# A nanobody against a DUF2934 protein, swap by swap

We began with a nanobody whose three binding loops lay across a largely helical site on a DUF2934 domain-containing protein from Chromatiaceae.

The target: MTAETFTVTSPNAEERHSMIAVAAYFLAEQRGFLPGEAERDWELAEHQIECMLERLRQAGKPTEGLSATDIRNALRLLSD

The starting nanobody: EVQLQASGGGLVQPGGSLRLSCAASGIIFELVRMSWYRQAPGKQREVVATILGPSFTEYQDSVEGRFTISRDMAKNTVYLQMNSLKPEDTAVYFCNAVERARDWNSYWGQGTQVTVSS

The predicted pose of the binder on its target:
């Protein structure tokens, strides 16, 4: 029997940092690692990860166990 | 400046296992991506496994299920556990790290030879 009510856990600070770091790397990769953009990559990644997490929470989807592919996909959706 | 020291290579029989280690030292801010590459004789260097952050991993199709990349964040060390080794895994293995600081600069270690032969 599948339980409908379960606590949706938010990522802790280390998990969030890790997701942001991965996203920042992917953003830098997408732009070919142009010099002078590393801090902007990080700032955009912070925003994009927060948006991804909020979208998952609103949809009732897990915010844990995410893969690098999940992060890549989230970045593509938000850049559109 | 970051220096990488890879170790753990050797001669092993087909079906055997090896664990590679790559320790980073020097002035380290944050290593966001660490990877293992390999280069077999007469071939181009290719990425084998990548770890982003502490646990986001990606693998080359030919090694998925056999190789596992992991890292110790406190020691700034990345590992490659290689199981079910095949002769085609014979290569020099190199570690690579990409740091957040210094505009995503990347660093390479010296290679460690892995030879799979009976």

Every structure and binding effect here was predicted by computation, not measured. Numbering runs sequentially along each chain, rather than by an antibody scheme.

CDR1 sat against the target's His17, Ala21 and Tyr25. CDR2 covered its Val22 and reached toward its Arg72, while CDR3 set Trp104 among the target's Ala24, Tyr25, Ala28 and Phe33. Each round changed the best design so far, the parent sequence.

## Along the target's helices

The first round paired V32P with E58D. Val32 had rested on the target's Ala21, and Glu58 had formed a salt bridge with its Arg72. The pair was predicted to weaken binding and left no reliable pose. Proline may have strained the loop, or the shorter aspartate may have fallen short of Arg72.

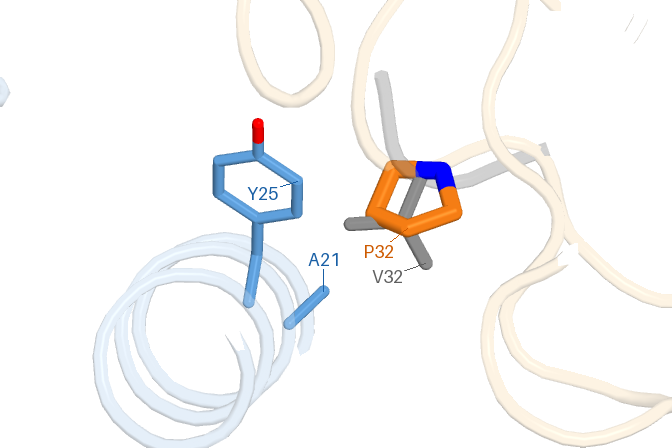
V32P near Ala21 and Tyr25, with the old side chain gray, the new one orange and target residues blue. These views use one predicted model apiece and draw its polar contacts as dashes; some don't hold up in repeat predictions, and the text doesn't count them.

Next came L52Y, at a leucine lying on the target's Val22, Tyr25 and Phe26. This swap was predicted to strengthen binding and was kept. Tyr52 packed on Ala21, Val22 and Tyr25 and hydrogen-bonded to Arg72 and, through its backbone, to Ser18. A ring with a polar tip probably suited this partly greasy surface.

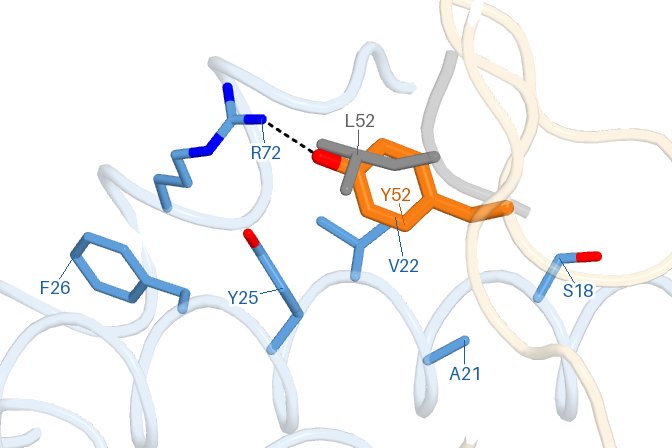
L52Y with target residues Ser18, Ala21, Val22, Tyr25, Phe26 and Arg72.

Round three combined L31I, F56Y and V98D. Leu31 had no lasting contact, Phe56 lay between the target's Ser18–Val22 and Leu66–Ile71 stretches, and Val98 touched its Tyr25. Binding was predicted to strengthen, and all three were carried forward. Ile31 remained unengaged, Asp98 stayed on Tyr25, and Tyr56 added a hydrogen bond to the Leu66 backbone, one possible contribution.

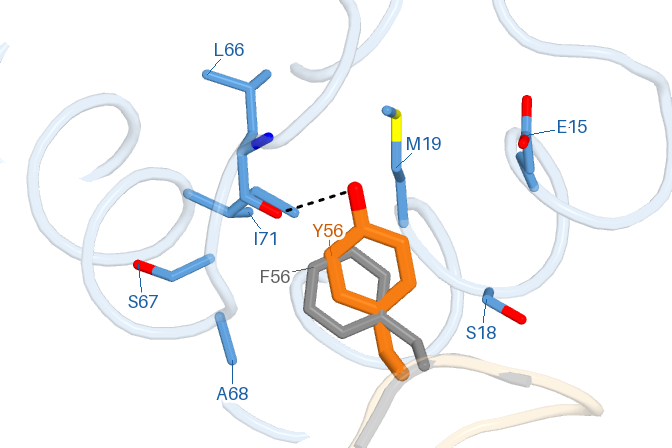
F56Y with target residues including Ser18, Met19, Leu66 and Ile71.

We then had G53W and Y56W. Gly53 had only grazed the target's Ser18 and Ala21, while Tyr56 occupied the patch by its Leu66. The prediction was much weaker binding, with no dependable pose. Two tryptophans may have crowded the loop.

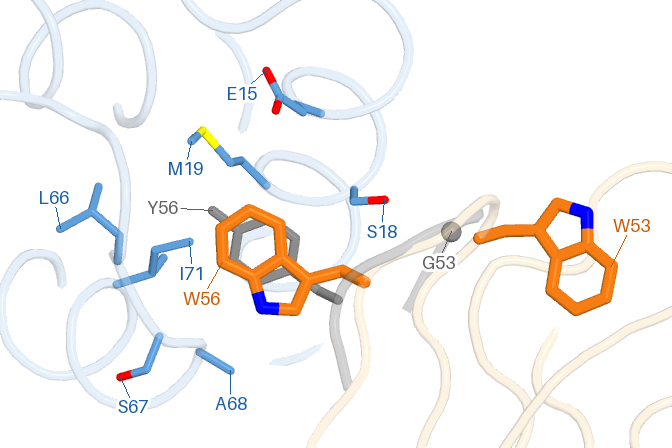
Y56W and G53W, with target residues including Ser18, Met19, Leu66 and Ile71.

P54N and E58S replaced a proline touching the target's Glu14 and the glutamate paired with its Arg72. They were predicted to weaken binding sharply, and the pose became uncertain. Serine offered no charge to sustain the salt bridge, a plausible cause.

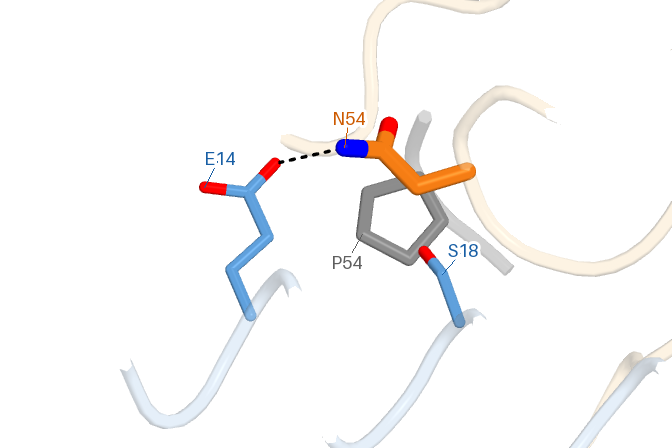
P54N beside the target's Glu14 and Ser18.

G53A and E58R revisited the glycine near the target's Ser18 and that same salt bridge. Predicted binding weakened greatly, with no convincing pose. Arg58 would presumably repel Arg72, so the alanine's own effect remained unknown.

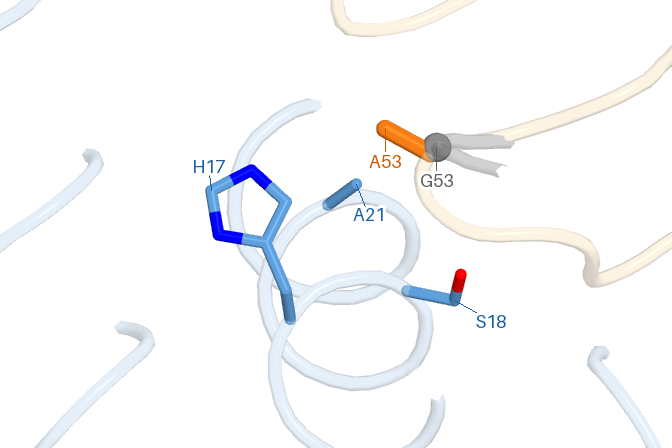
G53A overlaid on the parent's pose, near the target's His17, Ser18 and Ala21.

Round seven brought Y52L, S55R and D103N. Tyr52 and Ser55 had both hydrogen-bonded to the target's Ser18, and Asp103 to its Gly36 backbone. The set was predicted to weaken binding substantially. Asn103 kept its bond, but Leu52 returned to Val22, Tyr25 and Phe26, and Arg55 found no stable partner. Losing the Ser18 bonds probably loosened CDR2.

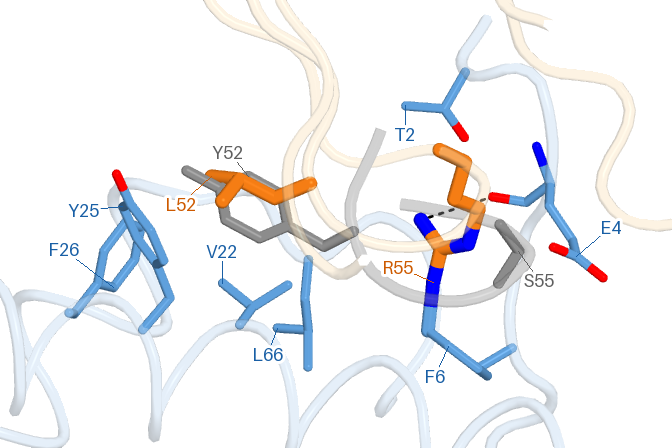
Y52L and S55R, with target residues including Val22, Tyr25, Phe26 and Leu66.

E58G came alone, removing the side chain that touched the target's Ala68 and paired with its Arg72. It was predicted to weaken binding severely, and no trustworthy pose emerged. Glycine could also have made the backbone floppier, but all the swaps here pointed toward a need for both negative charge and reach.

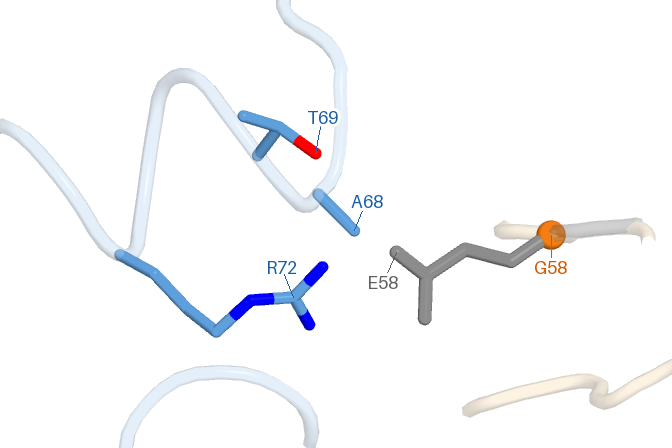
E58G overlaid on the parent's pose, beside the target's Ala68, Thr69 and Arg72.

## Around the target's Tyr25

R33W and Y52R changed two residues leaning on the target's Tyr25, with Tyr52 also covering its Ala21 and Val22. Far weaker binding was predicted, without a settled pose. A charge on that nonpolar patch, or extra bulk at 33, could have been responsible.

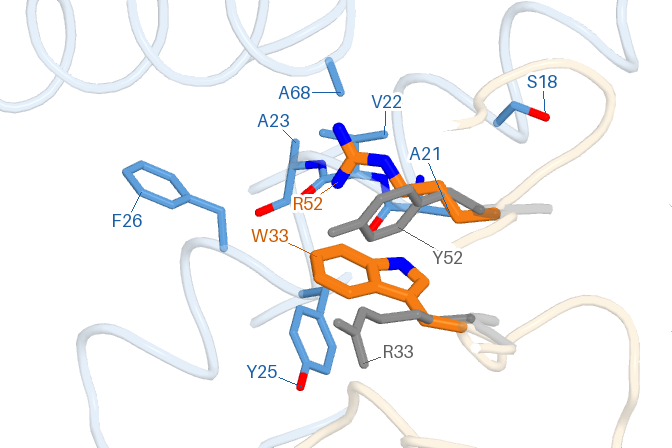
Y52R and R33W overlaid on the parent's pose, with target residues including Ala21, Val22 and Tyr25.

D98V restored the original valine where aspartate had touched the target's Tyr25. This was predicted to weaken binding. Valine still touched Tyr25, so the local contact explained little. However, the nanobody's Tyr52 shifted from Ser18 and Ala21 toward Phe26 and Ala68, suggesting that Asp98 helped seat the loops indirectly.

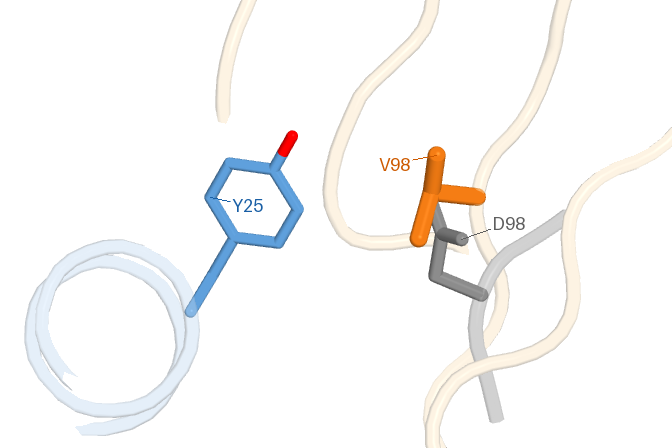
D98V beside the target's Tyr25.

Round eleven joined Y52L, S55N and A101T. Tyr52 and Ser55 had held the target's Ser18, while Ala101 brushed its Ala38. Binding was predicted to weaken markedly, and the nanobody could not be placed with confidence. As in round seven, disturbing both Ser18 partners was a likely reason.

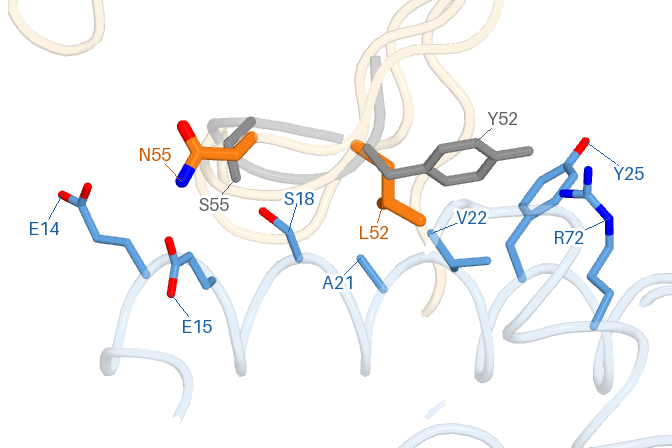
Y52L and S55N overlaid on the parent's pose, with target residues including Ser18, Ala21, Val22 and Tyr25.

## The Gly36–Trp42 stretch and the Ser18 patch

Then came F29G, A101Y and D103N. Phe29 had no persistent contact, Ala101 skimmed the target's Ala38, and Asp103 bonded to its Gly36 backbone. These were predicted to strengthen binding and joined the parent sequence. Gly29 stayed clear, Tyr101 grazed Ala38 and Glu39, and Asn103 kept the bond. The nanobody's Arg102 gained a backbone-to-backbone hydrogen bond with Glu37. Removing a negative charge near this acidic stretch may have helped, though no swap was isolated.

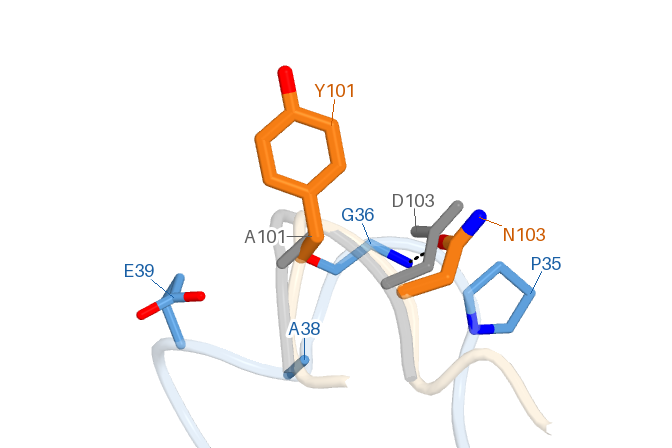
D103N and A101Y with the target's Pro35, Gly36, Ala38 and Glu39.

Y56T, R100M and W104A followed. Tyr56 had packed by the target's Leu66, Arg100 had touched its Trp42 and salt-bridged its Glu39, and Trp104 had nestled by its Tyr25 and Phe33, hydrogen-bonding to Asp41. They were predicted to weaken binding drastically, leaving no credible pose. Stripping away the tryptophan ring was a natural suspect, though either companion could have contributed.

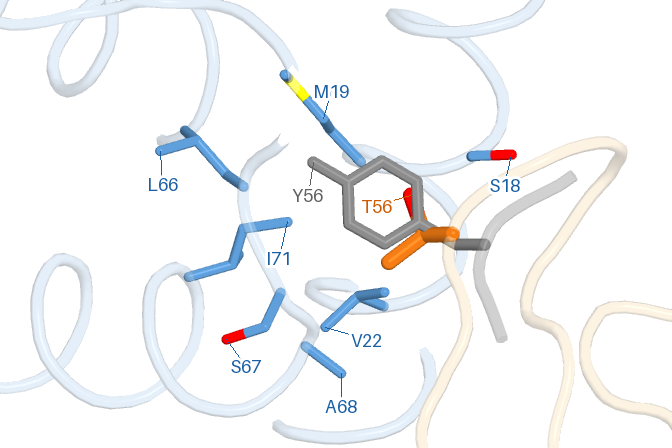
Y56T with target residues including Met19, Val22, Leu66 and Ile71.

R100N and R102K replaced the arginine on the target's Ala38, Glu39 and Trp42, and the one whose backbone bonded to its Glu37 and Ala38. Predicted binding was much weaker. Asn100 held only Ala38, and Lys102 kept only the Ala38 backbone bond. Asparagine probably lacked the length and charge this acidic surface favored.

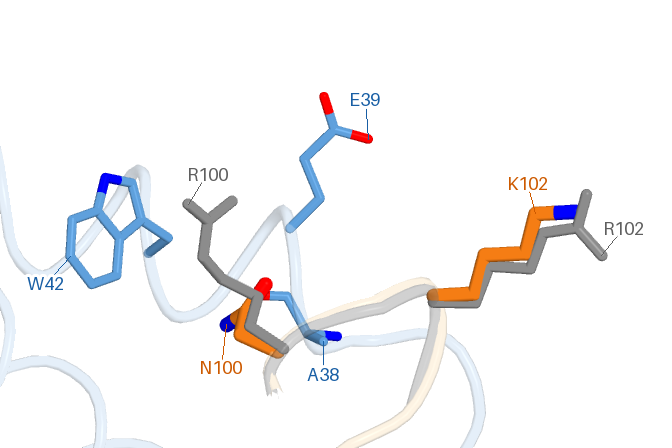
R100N and R102K with the target's Ala38, Glu39 and Trp42.

Back in CDR2, P54S and Y56L changed the proline on the target's Glu14 and Ser18 and the tyrosine reaching its Leu66. The pair was predicted to strengthen binding and was retained. Ser54 hydrogen-bonded to Ser18 through its backbone, while Leu56 touched just Ser18, Met19 and Val22. Replacing proline frees a backbone NH, which may have helped, though asparagine had offered that too, alongside the loss of Glu58. Tyrosine's wider reach was apparently dispensable here.

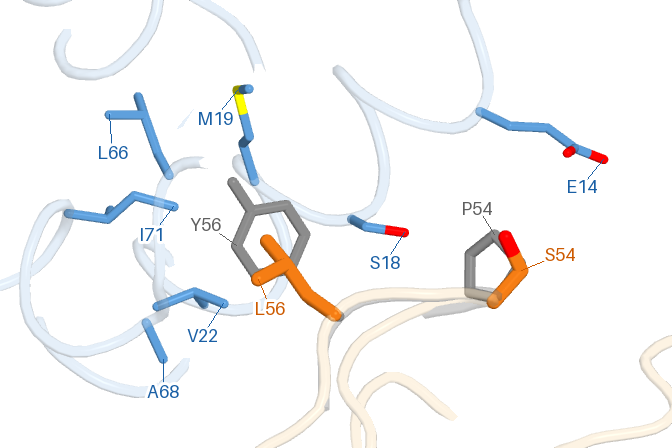
Y56L and P54S with target residues including Glu14, Ser18, Met19 and Val22.

Round sixteen combined E30W, R100Y and R102N. Glu30 had hydrogen-bonded to the target's His17, Arg100 had lain on its Ala38 and Trp42, and Arg102's backbone had bonded along its Glu37–Glu39. They were predicted to weaken binding heavily. Trp30 merely packed on His17, Tyr100 kept the packing, and Asn102 lost the backbone bonds. The nanobody's Tyr52 also slipped off Ser18. Packing alone seemed unable to replace the lost hydrogen bonds and charges.

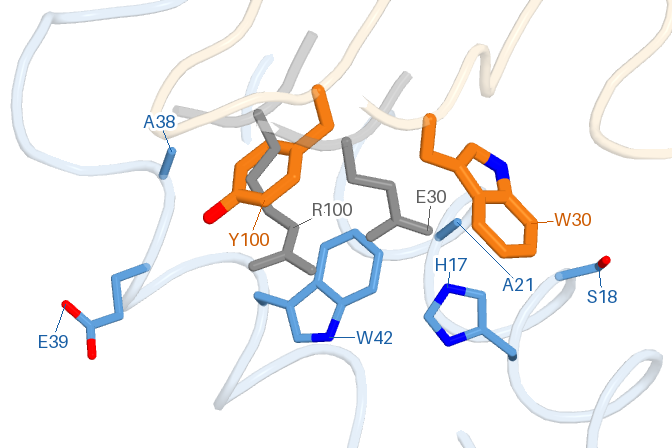
R100Y and E30W with target residues including His17, Ala38, Glu39 and Trp42.

## What the target wants

The best design came from round fifteen, with a confidently modelled interface and far stronger predicted binding than the start. It carried F29G, L31I, L52Y, P54S, F56L, V98D, A101Y and D103N.

Its sequence: EVQLQASGGGLVQPGGSLRLSCAASGIIGEIVRMSWYRQAPGKQREVVATIYGSSLTEYQDSVEGRFTISRDMAKNTVYLQMNSLKPEDTAVYFCNADERYRNWNSYWGQGTQVTVSS

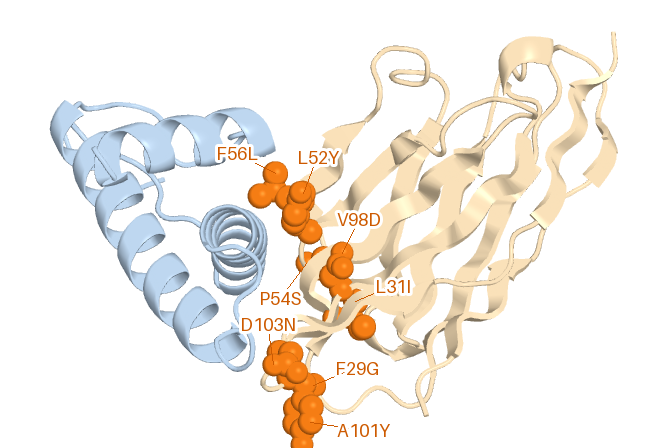
The final complex, with the target pale blue, the nanobody pale orange and changed side chains as orange spheres.

The predictions favored a long acidic side chain at nanobody position 58, facing the target's Arg72, tyrosine at 52 over its Ala21, Val22 and Tyr25, and aspartate over valine at 98. Those preferences rested on single swaps.

Combined swaps suggested more tentatively that Ser54 and Ser55 suited the target's Ser18, with leucine sufficient at 56. In CDR3, they favored Trp104 in its aromatic niche, arginines at 100 and 102 by the acidic stretch, and a neutral Asn103 at the target's Gly36.

The predictions argued most clearly against giving up Glu58, and more cautiously against enlarging Gly53, shrinking Trp104 or trading hydrogen bonds for aromatic bulk.